The target is a DUF3343 domain-containing protein from unclassified Bacillota, and the sequence shown may be only one domain of it. The binder is a minibinder of 65 residues. Nothing here has been measured in a laboratory: the structures and the effects on binding alike are computed predictions.

Target sequence: MFSYLFTFRSQTAAQSGRRILYEAGLWTQLRRAPQEVSSLGCTWGVYVEGADGVHAAQLLRAWSSPVSGAYRVHPNGFLEKAQL

Starting binder sequence: GAKAILERFKRELKEAKSEKEMDSVMYKAGLAVLKLVDKTGDVAQGRRLFKEIYAYKLEQAALKQ

Here is the predicted structure of the unmutated complex.
Amino acid sequence: MFSYLFTFRSQTAAQSGRRILYEAGLWTQLRRAPQEVSSLGCTWGVYVEGADGVHAAQLLRAWSSPVSGAYRVHPNGFLEKAQL
Amino acid sequence: GAKAILERFKRELKEAKSEKEMDSVMYKAGLAVLKLVDKTGDVAQGRRLFKEIYAYKLEQAALKQ
Repeated sequence: MFSYLFTFRSQTAAQSGRRILYEAGLWTQLRRAPQEVSSLGCTWGVYVEGADGVHAAQLLRAWSSPVSGAYRVHPNGFLEKAQL
Repeated sequence: GAKAILERFKRELKEAKSEKEMDSVMYKAGLAVLKLVDKTGDVAQGRRLFKEIYAYKLEQAALKQ
């Protein structure tokens, strides 16, 4: 399912990050940052289907996208900091 | 179902008049596939369906150049 989340400090940064992934054909969703991370200055997140999580991280790094955080999204909604 | 989603978004992509319209259609398609997966539990089907719609979008973009 959508089990990876990349967070950004602005909507513009998140839209750019989603664009990078969308141009590579990845299935993604752009949403407001979850409450748990929004107090850290993260305003938006890009959710990625689990099979593409590693690939998405590689693409975002390759294009120098300003990702503020990366998380695994557990079935109960809990966010675990991810090593991508 | 999946066939209905595919037929709908192929039609919308064919009728789209700009890259921005096609991008908007793809955003809606992603949400529709997610809703289908939420009901069916079949993530692999959802991924395949999204990829098929995306492939059609690329085909339409090439034809509209």

Which part of the target does the starting binder face? Its second and third helices lie against a target helix carrying Arg18, Arg19, Tyr22 and Glu23, the loop from Gly25 to Thr28, the strand that begins at Gln29, and a patch with Glu49 and Asp52. The site mixes charge with exposed aromatic rings. Each step below tries one or two substitutions on the parent, meaning the best design so far.

The first step makes two substitutions, Tyr27Glu in helix 2 and Val43Ala in helix 3. In the parent, Tyr27 only grazes the target's Arg18, while Val43 rests against the target's Met1 and Glu49. What happens to binding of the target when the binder carries both?

Prediction: Binding probably improves, and by a large margin, so this variant becomes the parent. Glu27 now forms a salt bridge with Arg18, and Ala43 keeps just a light touch on Met1. Opposite charges meeting at position 27 may help, but the two changes arrive together and the credit can't be divided.

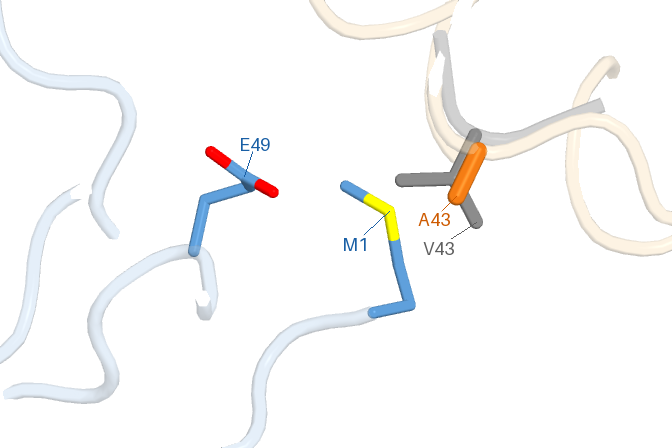
Val43Ala in close-up, with the old side chain in gray, the new one in orange and the target's Met1 and Glu49 in blue. Dashes in these pictures mark polar contacts in a single prediction; the text counts only contacts that most of the models share.

The next step combines Glu27Val and Gly30Lys, both in helix 2. The parent's Glu27 holds the salt bridge with the target's Arg18, and Gly30 lies lightly against Trp27 and Gln29. Is the double variant worth pursuing for binding?

Prediction: No, it probably binds far worse, and the parent stays. The model no longer places the binder clearly on the target, so there are no new contacts to read. Valine can't replace the lost charge, and lysine brings bulk and charge where glycine had neither; either could be responsible.

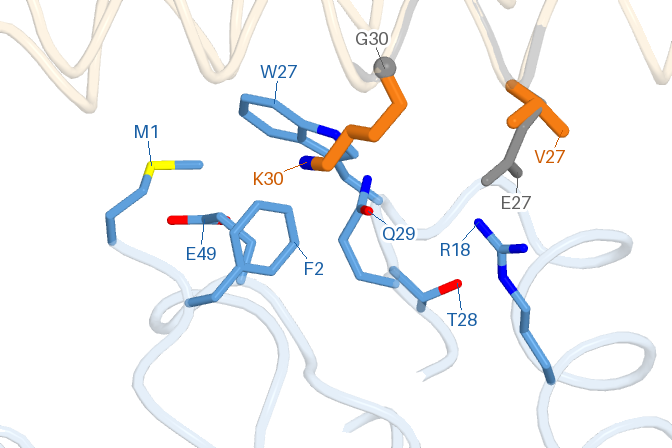
Gly30Lys and Glu27Val, laid onto the earlier design's pose, with target residues including Arg18, Trp27 and Gln29.

Now helix 3 takes Phe50Ile and Tyr54Asp. Phe50 packs against the target's Trp27. Tyr54 packs on Tyr22 and Gly25, and its side chain hydrogen-bonds to the backbone of Tyr22 and Glu23. Does the pair reduce binding to the target?

Prediction: Yes, it probably reduces it severely, and the parent is kept. No dependable arrangement of the complex emerges. Both substitutions remove an aromatic ring from a site that offers rings of its own, a plausible reason, though the step doesn't show which loss matters more.

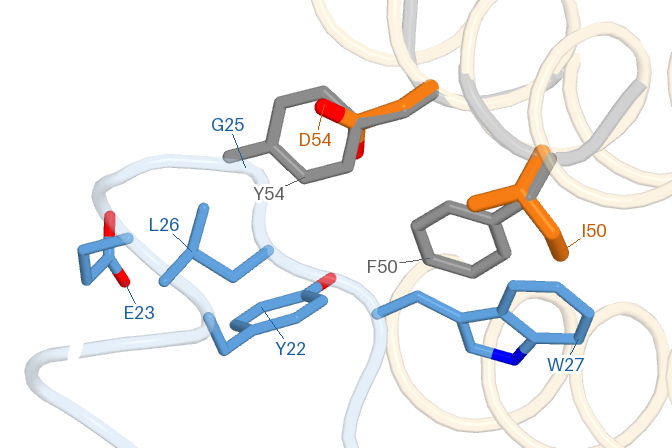
Tyr54Asp and Phe50Ile, laid onto the earlier design's pose, with the target's Tyr22, Glu23, Gly25, Leu26 and Trp27.

A single substitution follows in helix 2, Asp23Lys. Asp23 makes a salt bridge with the target's Arg19, and it also hydrogen-bonds to Tyr22 and packs on it. What happens to binding when the binder carries lysine here?

Prediction: Binding probably deteriorates sharply, so the parent is unchanged. The predicted complex loses its definition. The likely reason is charge: lysine would put a positive group where the parent has a negative one facing an arginine.

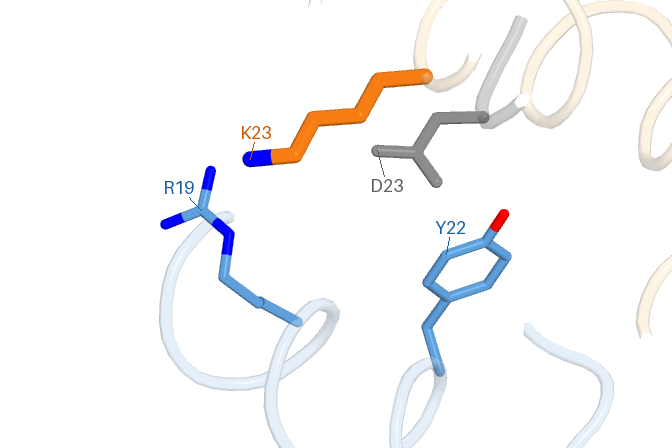
Asp23Lys in close-up, with the target's Arg19 and Tyr22.

This step pairs Leu31Ser in helix 2 with Arg47Gln in helix 3. Leu31 touches the target's Gln29 only lightly. Arg47 packs on Glu49 and forms salt bridges with both Glu49 and Asp52. Is this variant worth pursuing for binding?

Prediction: No, it probably binds far worse, and the parent remains in place. The binder can't be positioned with any certainty. Glutamine is polar but uncharged, so it can't form Arg47's salt bridges, which may explain much of the loss; the part played by Ser31 is unresolved.

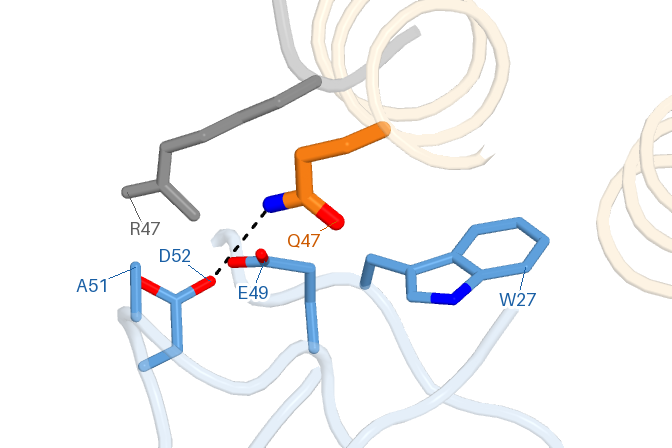
Arg47Gln in close-up, with the target's Trp27, Glu49, Ala51 and Asp52.

The same helix 3 position is now changed alone, with Arg47Phe. The parent's Arg47 still packs on the target's Glu49 and bridges to Glu49 and Asp52. Does the substitution reduce binding to the target?

Prediction: Yes, it probably reduces it greatly, and the parent carries on. Again the complex isn't resolved into a trustworthy pose. With no second change to share the blame, the result points to Arg47 itself: a phenylalanine offers the two acidic target residues no positive charge.

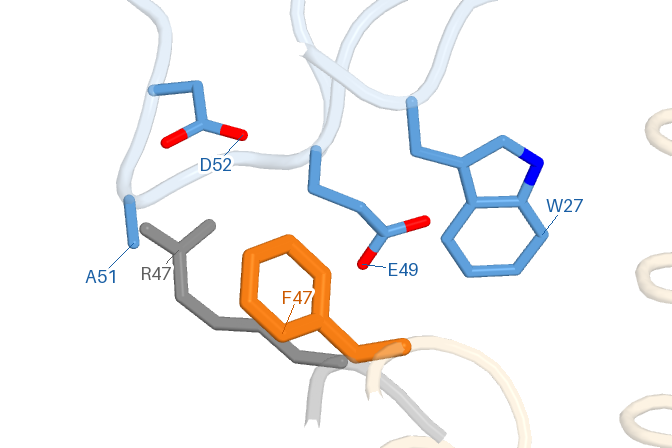
Arg47Phe in close-up, with the target's Trp27, Glu49, Ala51 and Asp52.

Glu19Ile in helix 2 and Tyr54Gly in helix 3 come next. Glu19 forms a salt bridge with the target's Arg19 but also sits near the like-charged Glu23. Tyr54 has the packing and backbone hydrogen bonds described earlier. What happens to binding when the binder carries both?

Prediction: Binding probably deteriorates by a large amount, and the parent holds its place. The modelled binder has no reliable seat on the target. Isoleucine gives up a charge and glycine gives up an entire side chain, so both are candidate causes and neither is isolated.

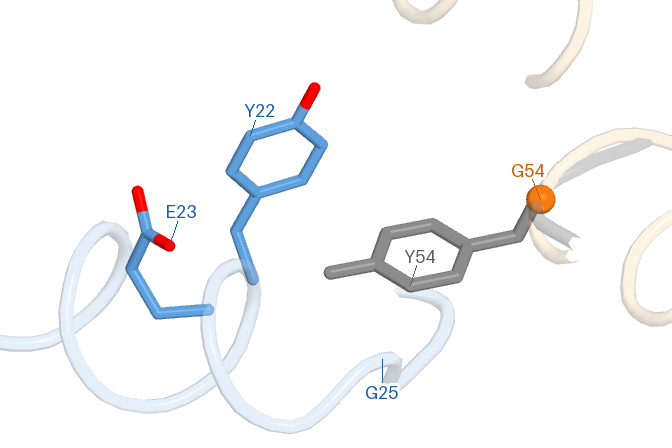
Tyr54Gly, laid onto the earlier design's pose, with the target's Tyr22, Glu23 and Gly25.

Here Asp23Gln in helix 2 joins Ala43Tyr in helix 3. Asp23 has its salt bridge with the target's Arg19 and its contacts with Tyr22, while Ala43 just reaches Met1. Is this variant worth pursuing for binding?

Prediction: No, it probably binds worse, though the complex still forms in the model. The parent stays. Gln23 packs on Arg19 without a salt bridge, and Tyr43 covers Met1, Phe2 and Trp27. Gly30, Leu34 and Arg47 gain contacts with Trp27, but Tyr54 loses its hold on Tyr22. Added surface contact may not repay the lost polar ones, though the pair can't be separated.

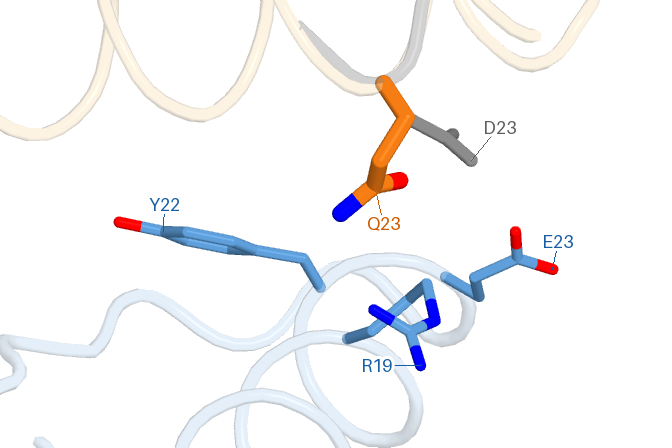
Asp23Gln, with the old binder laid onto the new pose and the target's Arg19, Tyr22 and Glu23.

Glu27Asp in helix 2 is a subtle substitution, since it keeps the negative charge and shortens the side chain. The parent's Glu27 bridges to the target's Arg18. Does the change reduce binding to the target?

Prediction: Yes, it probably reduces it, and the parent is retained. Yet Asp27 still forms the salt bridge with Arg18, so the contacts don't explain the decline. The shorter reach might make for a poorer fit, but that is only a guess.

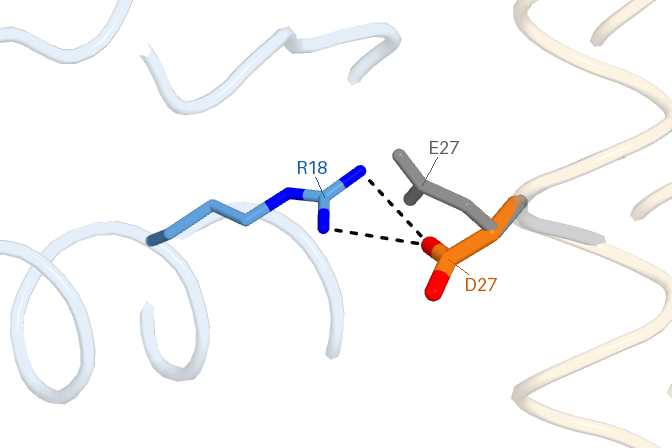
Glu27Asp in close-up, with the target's Arg18.

Two neighbors in helix 3 change together, as Phe50Asn and Lys51Leu. Phe50 packs on the target's Trp27, and the side chain of Lys51 hydrogen-bonds to the backbone of Gly25. What happens to binding of the target?

Prediction: Binding probably deteriorates heavily, leaving the parent as it is. The model finds no convincing placement. The step swaps a greasy ring for a polar group and a polar, charged group for a greasy one, so each position loses the chemistry it had been using.

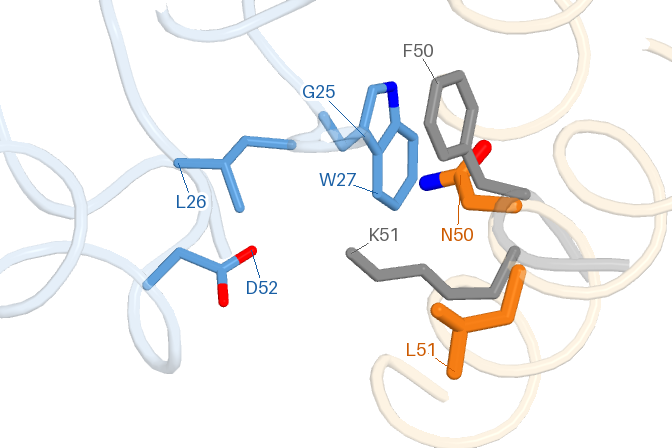
Phe50Asn and Lys51Leu, laid onto the earlier design's pose, with the target's Gly25, Leu26, Trp27 and Asp52.

Leu34Glu puts a charged residue into helix 2, where the parent's Leu34 packs on the target's Phe2. Is the variant worth pursuing for binding?

Prediction: Yes, it probably binds far better, and it becomes the new parent. Glu34 forms a salt bridge with Arg18, hydrogen-bonds to Tyr22 and to the backbone of Leu30, and packs on Trp27. The whole pose shifts: Asp23 gives up its contacts with Arg19 and Tyr22 and ends up beside the like-charged Glu23, while Glu27 packs on Arg19. One acidic side chain that satisfies several polar partners probably outweighs those losses.

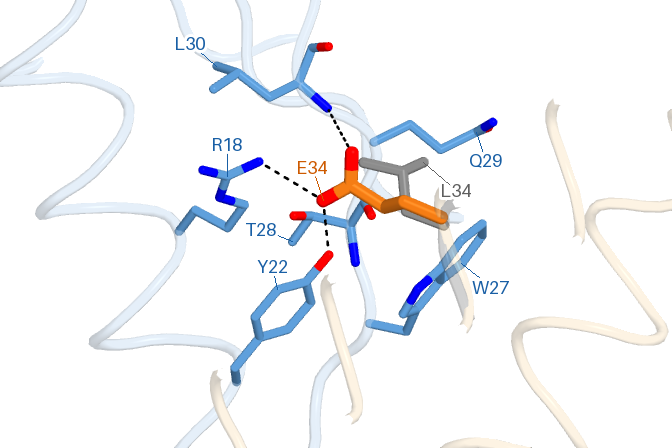
Leu34Glu, with the old binder laid onto the new pose and the target's Arg18, Tyr22, Trp27, Thr28, Gln29 and Leu30.

In the shifted pose, helix 2 takes Glu27Tyr and Leu31Ile. The parent's Glu27 packs on the target's Arg19, and Leu31 lies only loosely near Arg18 and Tyr22. Does the pair reduce binding to the target?

Prediction: No, it probably increases it, by a clear margin, and the variant becomes the parent. Tyr27 hydrogen-bonds to Arg18 and packs on Arg19 and Tyr22, while Ile31 packs on Arg18. Tyrosine offers both a ring and a polar group, which suits this mixed surface, but this step alone doesn't say which substitution matters.

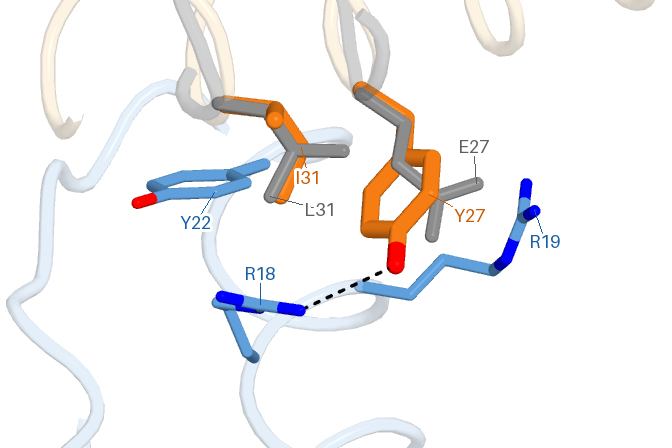
Glu27Tyr and Leu31Ile in close-up, with the target's Arg18, Arg19 and Tyr22.

Ile31Leu puts the earlier residue back in helix 2 while Tyr27 stays. The parent's Ile31 packs on the target's Arg18. What happens to binding when only this position reverts?

Prediction: Binding probably stays level, so the parent is not replaced. Leu31 packs on Arg18 just as isoleucine does, and the two side chains are alike in size and greasiness. The comparison is useful: since leucine does about as well here, most of the previous predicted gain probably belongs to Tyr27.

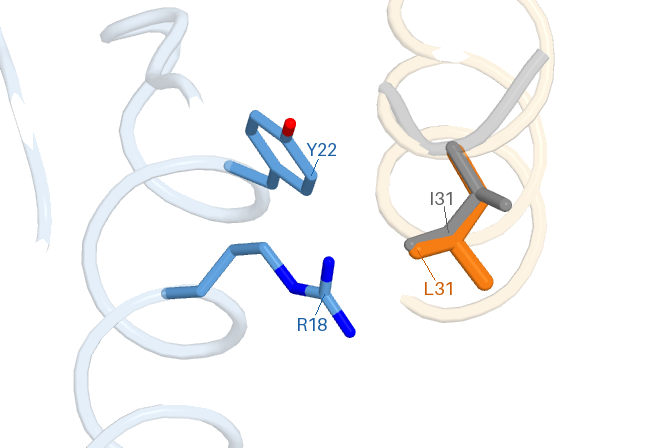
Ile31Leu in close-up, with the target's Arg18 and Tyr22.

Ala43Met enlarges a small side chain in helix 3. In the parent, Ala43 makes slight contact with the target's Trp27 and Gln29. Is the variant worth pursuing for binding?

Prediction: No, it probably binds worse, and the parent stays. Met43 does pack on Gln29, so it gains contact and still loses ground. The contacts don't say why; a larger side chain may simply fit less comfortably here.

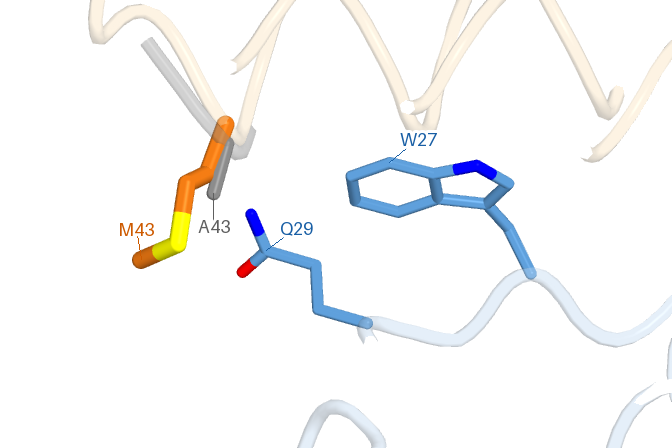
Ala43Met in close-up, with the target's Trp27 and Gln29.

This step exchanges one ring for another at two positions, Tyr27Trp in helix 2 and Phe50His in helix 3. Tyr27 hydrogen-bonds to the target's Arg18 and packs on Arg19 and Tyr22. Phe50 packs on Tyr22, Gly25, Leu26 and Trp27. Does the pair reduce binding to the target?

Prediction: Yes, it probably reduces it by a wide margin, and the parent is kept. Trp27 packs on Arg18, Arg19 and Tyr22 but lacks the hydrogen bond, and His50 no longer reaches Leu26. Elsewhere, Gly30 and Glu34 lose their hydrogen bonds to Tyr22, and Ile31 loses its packing on Arg18. Aromatic character alone seems not to be enough, though the blame can't be divided.

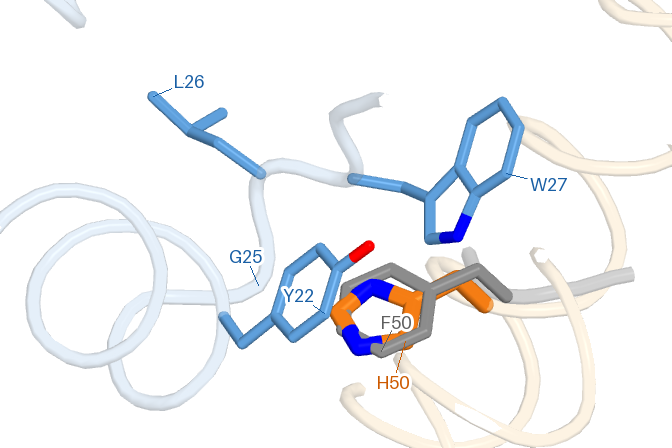
Phe50His in close-up, with the target's Tyr22, Gly25, Leu26 and Trp27.

Asp23Asn and Glu34Phe both fall in helix 2. Asp23 sits against the target's like-charged Glu23. Glu34 bridges to Arg18, hydrogen-bonds to Tyr22 and the backbone of Leu30, and packs on Tyr22, Trp27, Thr28 and Gln29. What happens to binding when the binder carries both?

Prediction: Binding probably deteriorates drastically, and the parent stands. The model loses sight of a definite complex. Asn23 should ease a repulsion, so the likelier culprit is Phe34, which can't supply Glu34's charge; without a single-change test, that stays an inference.

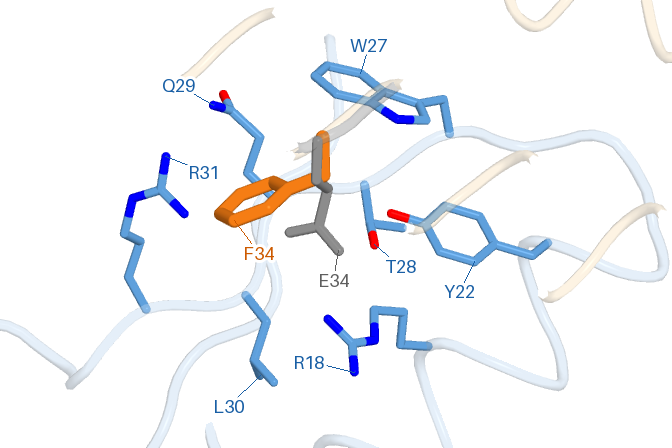
Glu34Phe, laid onto the earlier design's pose, with target residues including Arg18, Tyr22, Trp27 and Leu30.

Met26Tyr in helix 2 is combined with Phe50Leu in helix 3. Met26 has slight contact with the target's Tyr22 and Glu23, while Phe50 packs across Tyr22, Gly25, Leu26 and Trp27. Is the variant worth pursuing for binding?

Prediction: No, it probably binds far worse, with the parent unchanged. No firm pose results. Leucine is greasy but has no ring, which may cost contact with the target's aromatics, while Tyr26 may be too bulky for its place. The step can't choose between them.

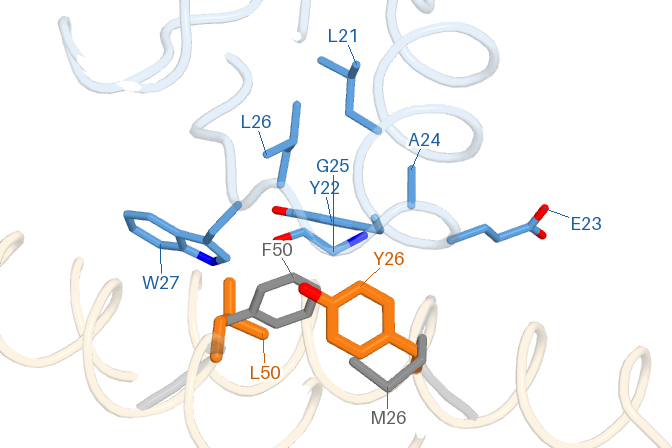
Phe50Leu and Met26Tyr, laid onto the earlier design's pose, with target residues including Tyr22, Glu23, Gly25 and Trp27.

Tyr27Trp returns, this time beside Val37Tyr, also in helix 2. Tyr27 has its hydrogen bond to the target's Arg18 and its packing on Arg19 and Tyr22, and Val37 packs on Trp27. Does this pair reduce binding to the target?

Prediction: Yes, it probably reduces it strongly, and the parent remains the best. Trp27 packs on Arg18, Arg19 and Tyr22, Tyr37 packs on Trp27 and Gln29, and Arg47 gains packing on Asp52. But Ile31 again comes away from Arg18, and Glu34 loses both its hydrogen bond to Tyr22 and its packing there. Tryptophan at 27 accompanies similar losses in both of its pairings, which makes it a suspect rather than a proven cause.

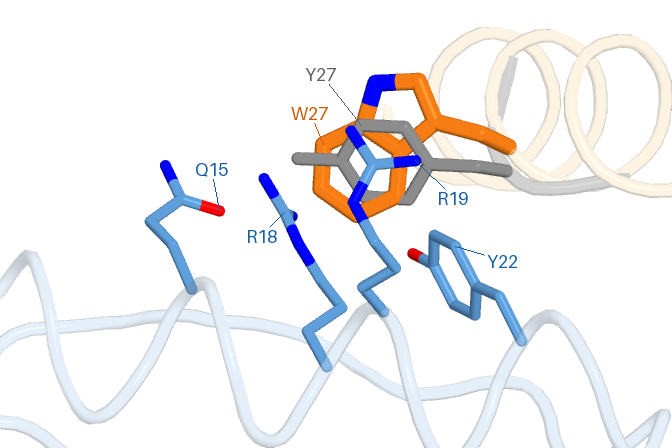
Tyr27Trp in close-up, with the target's Gln15, Arg18, Arg19 and Tyr22.

Which design finishes as the best? It is the one from the step that introduces Glu27Tyr and Leu31Ile, and its predicted binding is far better than the starting design's. Position 27 is back to its original tyrosine, so the net substitutions are Leu31Ile, Leu34Glu and Val43Ala.

Final binder sequence: GAKAILERFKRELKEAKSEKEMDSVMYKAGIAVEKLVDKTGDAAQGRRLFKEIYAYKLEQAALKQ

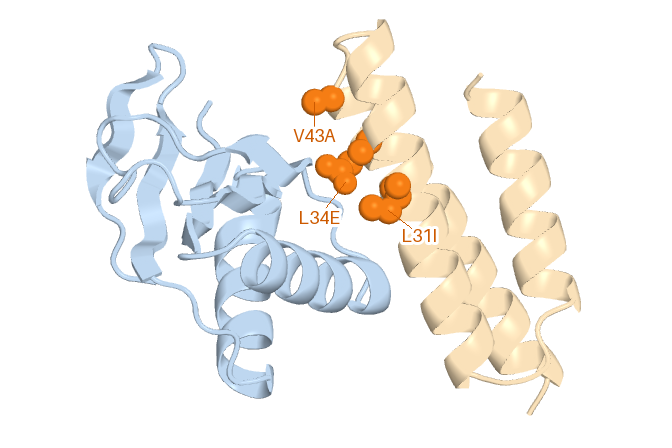
The whole final complex, with the target in pale blue, the binder in pale orange and the side chains that differ from the start as orange spheres.

What does this target want from a binder? The predictions favor an acidic residue in the middle of helix 2. Glu34 meets the target's Arg18, Tyr22 and the backbone of Leu30, and replacing leucine with it brings a large predicted gain on its own. One turn or so away, position 27 favors tyrosine in the final pose, for its ring and its hydrogen bond to Arg18. Position 31 needs something greasy, and isoleucine and leucine serve about equally well.

What should helix 3 offer? Arg47 faces the acidic Glu49 and Asp52, and losing its charge is predicted to be very costly, even as a single change. Phe50 fills the area around Tyr22 and Trp27; isoleucine, asparagine, histidine and leucine all accompany large predicted losses there, though always with a second substitution. Lys51 and Tyr54 also look worth keeping, with the same reservation.

What is best avoided? A positive charge at position 23 is predicted to do serious harm in the earlier pose, while the value of Asp23 in the final pose is less clear. At position 43 the predictions lean toward small alanine: methionine alone is worse, and tyrosine is worse in a pair. Above all, more contact is not the same as better predicted binding. This site seems to reward charges matched to their partners and rings that fit, rather than bulk.